The target is the SMC-Scp complex subunit ScpB from Bacteroidota.

Target sequence: MDFLSNHIEALIFCAPNPITERELQDCLIEMFDAEVPNADIMAGLEAIKKKFETEAFSMELIKSGGGYQFLTKPAYQASISILLKQQSKKRLSNSALETLSIIAYKQPITKSEAEHIRGVNCDYAIQKLLEKELIEIKGKSEGVGRPLLYGTSHQFMDHFGINDLKELPTPKDFGTEENTIGEQQE

Starting minibinder: QSAADAILRIFYEADDDDDDDEEILRAILRNPELRAIYDRFRRRYGGSDRRILTLLKLGAFHFRIQ

In silico complex, binder last:
């Protein structure tokens, strides 16, 4: 039981998405080259659940949508929130910011179109912006090959405290008082 | 557009890999014209210095490529 349950625990930890009991079973049948009854899988899952219910562990086993995953316990949200805010405070590179600017003002836009404006490859910048959830795929272009179209996400709006893309800075916002004589709004 | 160029120059002179918001902010606030723009952005958008600096860069870059 401990040996089997430890394999189940490792598979749940390693899996990129919640993993089903069937997926666990299929993997373990192949690894052992032997029958692994569902009852043994369920017994292992129950053992893992009970193990992580104790105060010795900061994580818990959660089943949702038929899959199993580890999540942090609510008691540790305060420290986790501080860490996640610290990570979100790291400044984007100048390259990523330039690409973000192009996408924000010219969306919907393809990678090739953004690269044309920047004059350099945008693969890394787009990957980083997707990772930070500041941009998202909005669909596919009507052009040849139907390349992906990018645009800003809801996270982008929340990040900058705006409700409409029209709130983004305009060239007028960089004018001096002398250049903006008669302007009613700032 | 010279204000936008000045802002972009400040960002390029800062290290990409360092979190140098304080250095960038100090350079902006030292210049009265750029300070006025920063104060205008702060009134309009609110929030942290990081938010304002990022919006300044996004807008300045957009202005330059027009």
């Amino acid at each position: 039981m401990d040996f089997l349950s430890n394999h189940i625990e490792a598979l749940i930890f390693c899996a990129p998405n919640p993993i089903t009991e069937r997926e666990l079973q299929d993997c373990l049948i192949e690894m052992f080259d032997a029958e692994v009854p569902n009852a043994d899988i369920m017994a292992g899952l129950e053992a893992i659940k009970k193990k992580f219910e104790t105060e010795a562990f900061s994580m818990e086993l959660i089943k949702s949508g038929g899959g199993y995953q580890f999540l942090t316990k609510p008691a540790y949200q305060a420290s986790i929130s501080i860490l996640l805010k610290q990570q979100s405070k790291k400044r984007l590179s100048n390259s990523a910011l330039e690409t973000l600017s192009i996408i924000a003002y010219k969306q919907p836009i393809t990678k090739s179109e953004a690269e044309h404006i920047r004059g350099v490859n945008c693969d890394y910048a787009i990957q980083k912006l997707l990772e930070k959830e500041l941009i998202e795929i909005k669909g596919k272009s009507e052009g040849v090959g139907r390349p992906l179209l990018y645009g800003t996400s809801h996270q982008f709006m929340d990040h900058f405290g705006i409700n409409d893309l029209k709130e983004l800075p305009t060239p007028k916002d960089f004018g001096t008082e002398e250049n903006t004589i008669g302007e009613q709004q700032e | 557009q010279s204000a936008a160029d000045a802002i972009l120059r400040i960002f390029y002179e800062a290290d990409d890999d360092d979190d140098d918001d304080e250095e960038i902010l100090r350079a902006i606030l030292r210049n009265p014209e750029l300070r006025a723009i920063y104060d205008r952005f702060r009134r309009r958008y609110g929030g942290s210095d990081r938010r304002i600096l990022t919006l300044l860069k996004l807008g300045a870059f957009h202005f330059r490529i027009q």

All structures and binding outcomes here were computed by a model rather than measured.

## Mutant 1

The binder mutant p.Phe41Met/p.Arg50Tyr/p.Leu55Glu ranked far worse than the starting design, which remained the incumbent. The model could not place it reliably. Originally, Phe41 lay against target Pro169, Asp173 and Phe174, Arg50 hydrogen-bonded to the backbone of target Lys89 and Lys90, and Leu55 met target Phe160 and Pro169. A charge on that last, hydrophobic patch was plausibly costly, though no mutation was isolated.

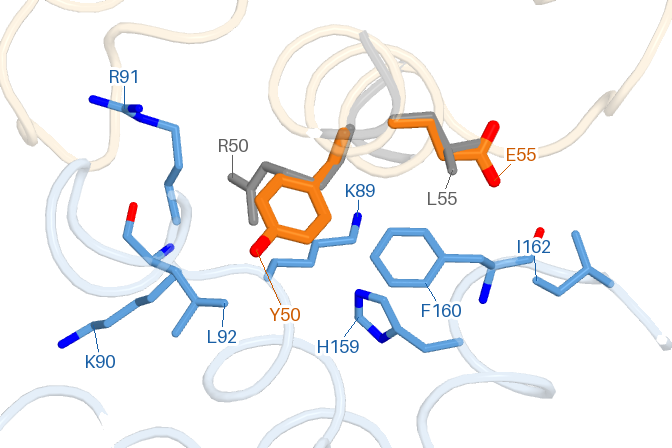
p.Arg50Tyr/p.Leu55Glu on the earlier pose near target Lys89, Lys90 and Phe160, with old side chains gray, new ones orange and target residues blue. Dashes in these pictures mark polar contacts in a single prediction; the text follows the consensus of the predictions, so the two can differ.

## Mutant 2

p.Leu56Val came out behind in the prediction. Both side chains only grazed target Phe174, so direct contacts explained little. Valine suits helices less well and may have disturbed the binder's fourth helix, where Arg50 lost its bond to target Lys89 and Leu58 left target Leu97.

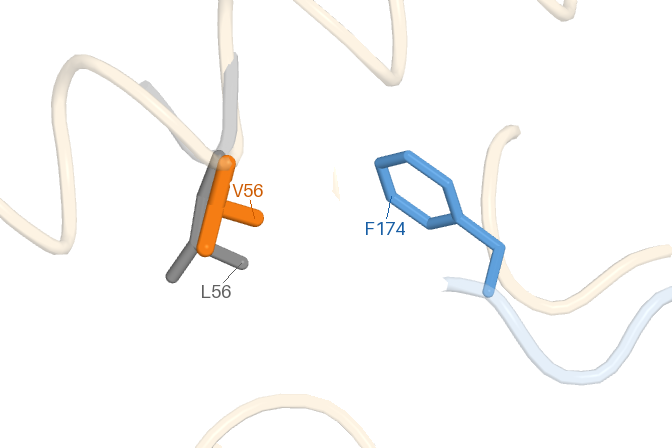
p.Leu56Val beside target Phe174.

## Mutant 3

p.Phe41Lys/p.Leu58Lys/p.Arg64Met was a much poorer predicted binder, with no dependable docking arrangement. Binder Arg64 had lacked a steady partner, but Leu58 had nestled among target Leu97, Leu100, Ser101, Phe156 and Phe160. Lysines there and at position 41 probably forced charges onto largely nonpolar surfaces.

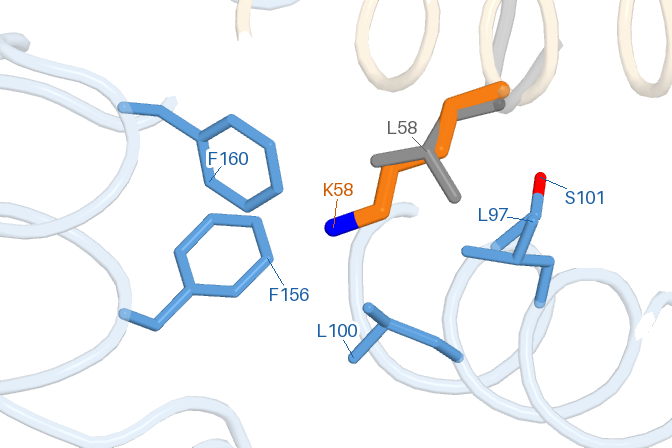
p.Leu58Lys on the earlier pose, among target Leu97, Leu100, Phe156 and Phe160.

## Mutant 4

p.Ala4Arg/p.Leu55Ile/p.Ile65Leu was less likely to bind, by the model. Arg4, like alanine, scarcely reached target Phe174; Ile55 retained target Phe160 and Pro169; and Leu65 settled against target Ile102 and Ile117. However, binder Arg50 and Arg51 lost hydrogen bonds to the backbone of target Lys89 and His159, which may have outweighed the added packing.

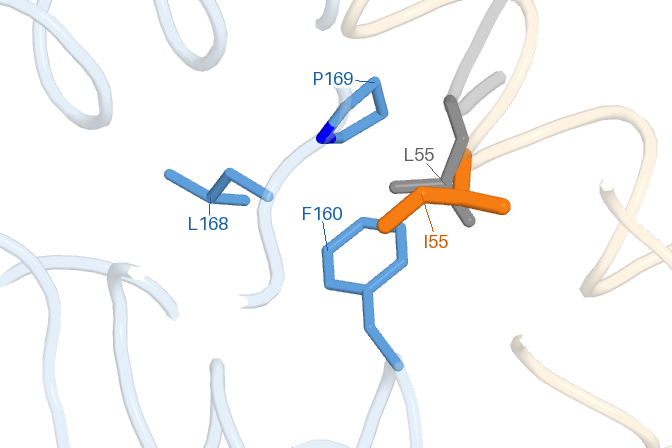
p.Leu55Ile beside target Phe160, Leu168 and Pro169.

## Mutant 5

p.Ala14Val/p.Asp18Glu/p.Arg51His fell far behind the incumbent in the prediction. Binder loop positions 14 and 18 made little contact before or after. His51 kept the bond to the backbone of target His159 but no longer rested on target Phe160, perhaps for want of arginine's long aliphatic stem. Binder Arg44 also lost its hydrogen bond to target Glu167.

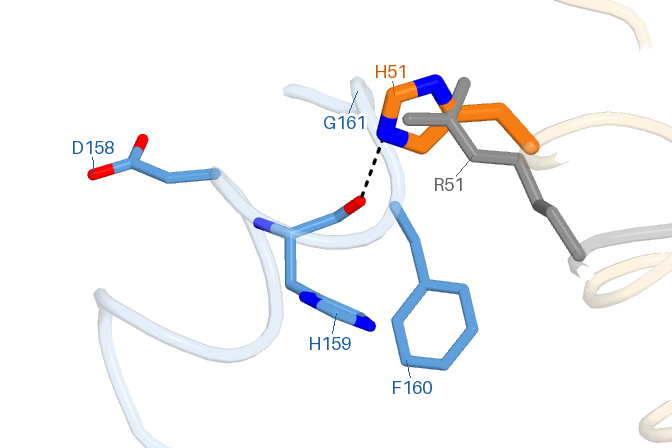
p.Arg51His near target His159 and Phe160.

## Mutant 6

p.Phe61Tyr ranked about level with the incumbent and was not kept. Either ring, on the binder's fourth helix, covered target Glu98, Ser101 and Ile102, and the added hydroxyl found no steady hydrogen bond.

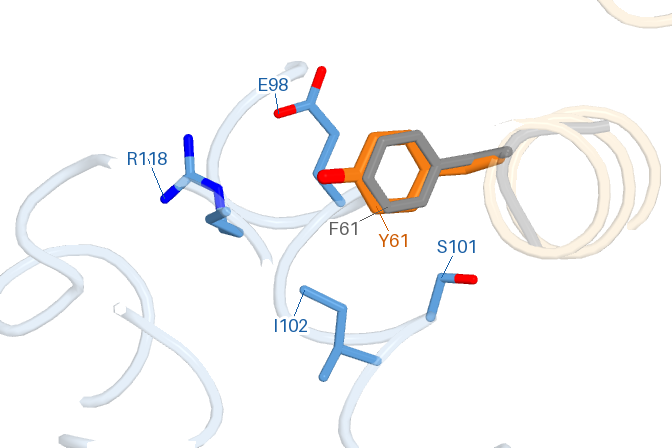
p.Phe61Tyr beside target Glu98, Ser101 and Ile102.

## Mutant 7

p.Phe11Leu/p.Phe61Ala/p.Arg64Phe was predicted to destabilize the complex greatly. The binder shifted, position 11 lost its backbone hydrogen bond to target Asn94, and Phe64 stayed as unengaged as the arginine. Ala61 retained only target Glu98, suggesting that a ring was needed to span Ser101 and Ile102 as well.

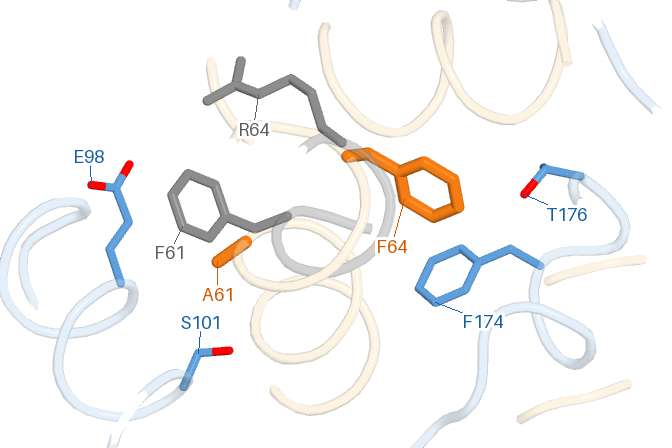
p.Phe61Ala/p.Arg64Phe with target Glu98, Ser101 and Phe174, the old binder overlaid on the new pose.

## Mutant 8

p.Asp16Glu/p.Leu56Met/p.Phe61Tyr was a better predicted binder and became the incumbent. Glu16, in the binder's acidic loop, preserved contact with target Ser93 and hydrogen bonds to the backbone and side chain of target Asn94. Met56 still only brushed target Phe174, and Tyr61 kept phenylalanine's partners, while Arg40 newly leaned on target Asp173. Since Tyr61 alone had been neutral, the gain probably involved the other mutations, but the contacts did not explain it.

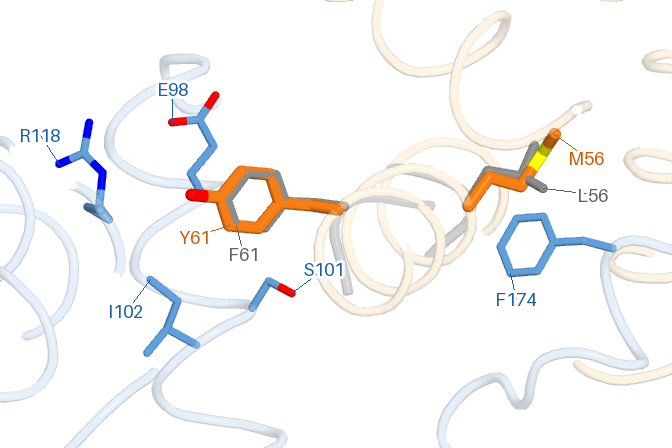
p.Phe61Tyr/p.Leu56Met near target Glu98, Ser101, Ile102 and Phe174.

## Mutant 9

With p.Phe11Glu, the design ranked far worse. The glutamate, on the first helix, still hydrogen-bonded to target Asn94, but binder Glu16 lost its bond to that residue's backbone, and binder Ile24 and Arg50 stopped packing against target Arg91. A new salt bridge from binder Asp20 to Arg91 did not compensate. The phenyl ring may have organized this part of the binder.

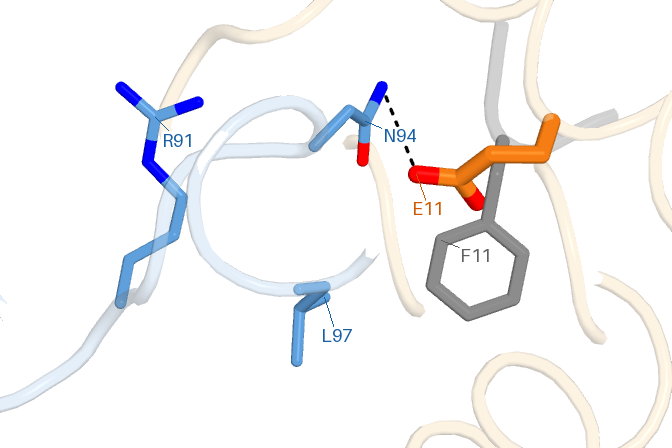
p.Phe11Glu near target Arg91, Asn94 and Leu97.

## Mutant 10

p.Phe41Leu was predicted to destabilize the complex. From the third helix, phenylalanine had reached target Pro169, Asp173 and Phe174; leucine kept only Asp173, and binder Ala60 also lost Phe174. Hydrophobicity alone was apparently insufficient without the broad ring.

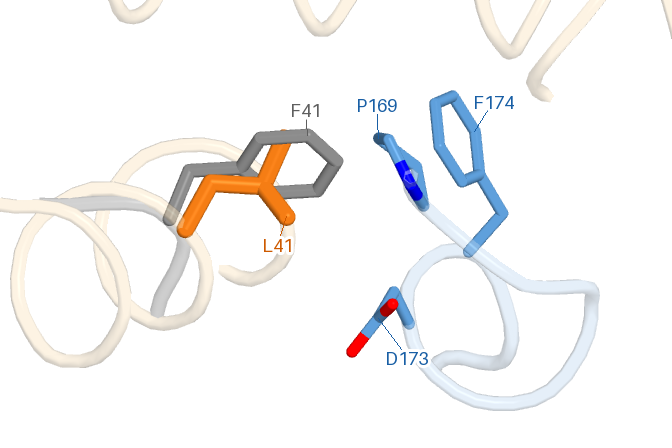
p.Phe41Leu beside target Pro169, Asp173 and Phe174.

## Mutant 11

p.Phe41His/p.Ala60Arg/p.Tyr61Phe was far less likely to bind, by the model. His41 made only glancing contact with target Pro169, Arg60 met target Phe174 as alanine had, and Phe61 exchanged target Ser101 and Ile102 for Asn94 and Leu97. Both rings had earlier served equally at position 61, so the more polar histidine or the bulky arginine was the likelier cause.

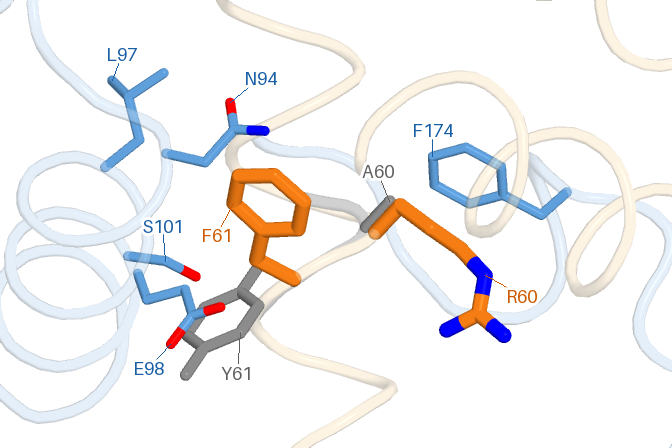
p.Tyr61Phe/p.Ala60Arg near target Leu97, Glu98 and Phe174, the old binder overlaid on the new pose.

## Mutant 12

The prediction put p.Ala14Arg/p.Glu16Gln/p.Asp21Asn far behind. The binder moved, Arg14 found no steady partner, Gln16 lost target Ser93 and Asn94, and Asn21 gave up aspartate's salt bridge to target Arg91. All three mutations made this acidic stretch less negative, which probably suited the basic target surface around Arg91 poorly.

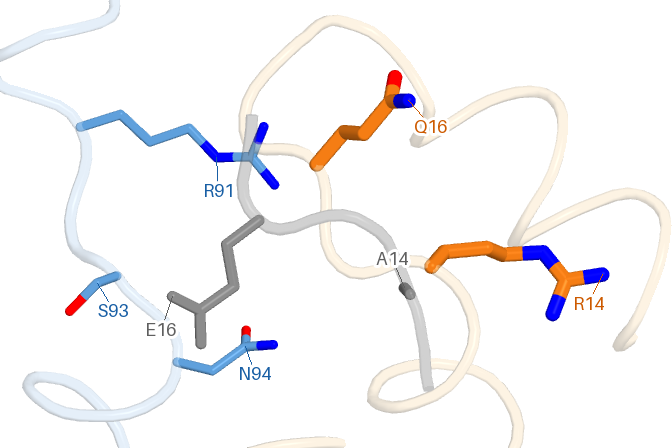
p.Glu16Gln/p.Ala14Arg near target Arg91, Ser93 and Asn94.

## Mutant 13

p.Ala3Val/p.Gly59Leu/p.Phe63Ile came out ahead in the prediction and replaced the incumbent. Val3 reached target Phe174, which alanine had only skimmed. Where glycine had offered little contact, Leu59 lay against target Pro169, Thr170, Pro171 and Phe174. Phe63 had covered those same residues, and the smaller Ile63 kept Pro171 and Phe174. The two may have shared the surface more snugly, with leucine also favoring the helix, although no mutation was tested alone.

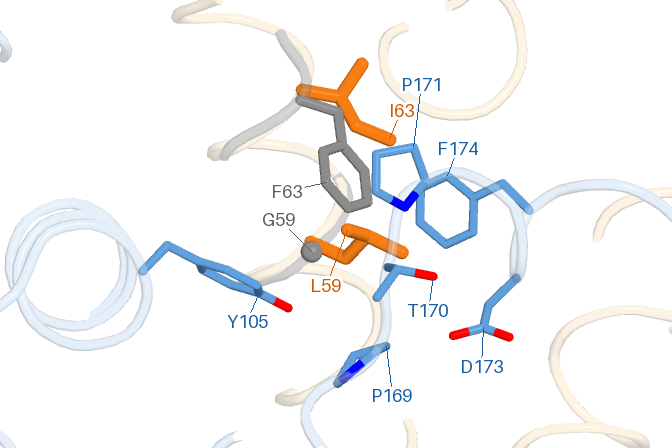
p.Gly59Leu/p.Phe63Ile beside target Pro169, Thr170, Pro171 and Phe174.

## Mutant 14

p.Asp20Tyr/p.Phe41Met/p.Leu59Ile was a poorer predicted binder. Tyr20, unlike the loosely engaged aspartate, rested on target Arg91 and hydrogen-bonded to target Asn94, although binder Phe11 lost its bond there. Ile59 kept leucine's partners. Met41 held only target Pro169, so the missing ring may again have mattered.

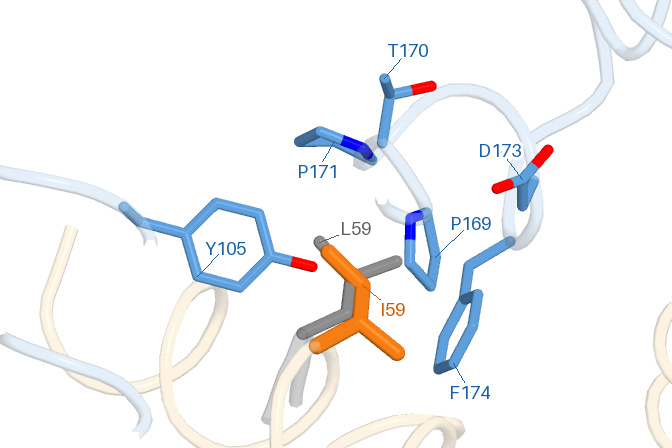
p.Leu59Ile beside target Pro169, Pro171 and Phe174.

## Mutant 15

p.Lys57Phe was predicted to stabilize the complex and was kept. On the fourth helix, lysine had hydrogen-bonded to target Asn94 and touched target Leu97. Phenylalanine surrendered that bond but lay across Leu97 and Glu98, while binder Asp19 gained contact with target Lys90. Covering this target helix with a ring was apparently worth more than the polar contact.

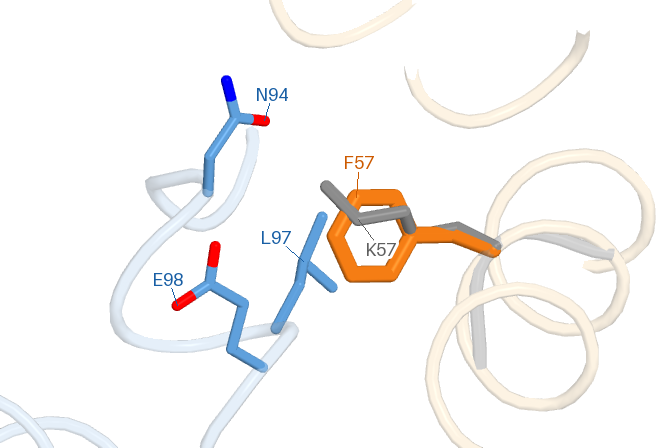
p.Lys57Phe near target Asn94, Leu97 and Glu98.

## What the predictions favor

Mutant 15 was the best design and ranked far better than the start, carrying p.Ala3Val/p.Asp16Glu/p.Leu56Met/p.Lys57Phe/p.Gly59Leu/p.Phe61Tyr/p.Phe63Ile.

Final sequence: QSVADAILRIFYEADEDDDDDEEILRAILRNPELRAIYDRFRRRYGGSDRRILTLMFLLAYHIRIQ

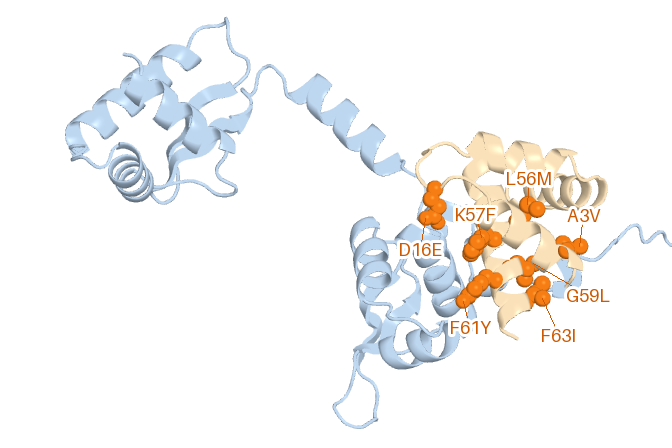
The final complex, with the target pale blue, the binder pale orange and side chains that differ from the start as orange spheres.

The predictions favored broad nonpolar coverage of two target surfaces. The stretch from Pro169 to Phe174 took binder Phe41, supported by aliphatic residues at 3, 7, 59 and 63. The helix from Leu97 to Ile102 took rings at binder positions 57 and 61 and leucine at 58, while binder Leu55 covered nearby target Phe160.

Polar contacts framed this core. The favored binder kept Phe11 and an acidic residue at 16 by target Asn94, an acidic loop near target Arg91, and arginines at 40, 44, 50 and 51 bonding to target backbone. Changes to avoid, by the model, were replacing Phe11 or Phe41 and placing valine at 56. With less certainty, because they came in combinations, the same applied to charges at 55, 58 or 60, shortening Arg51, removing the ring at 61 and neutralizing the acidic loop.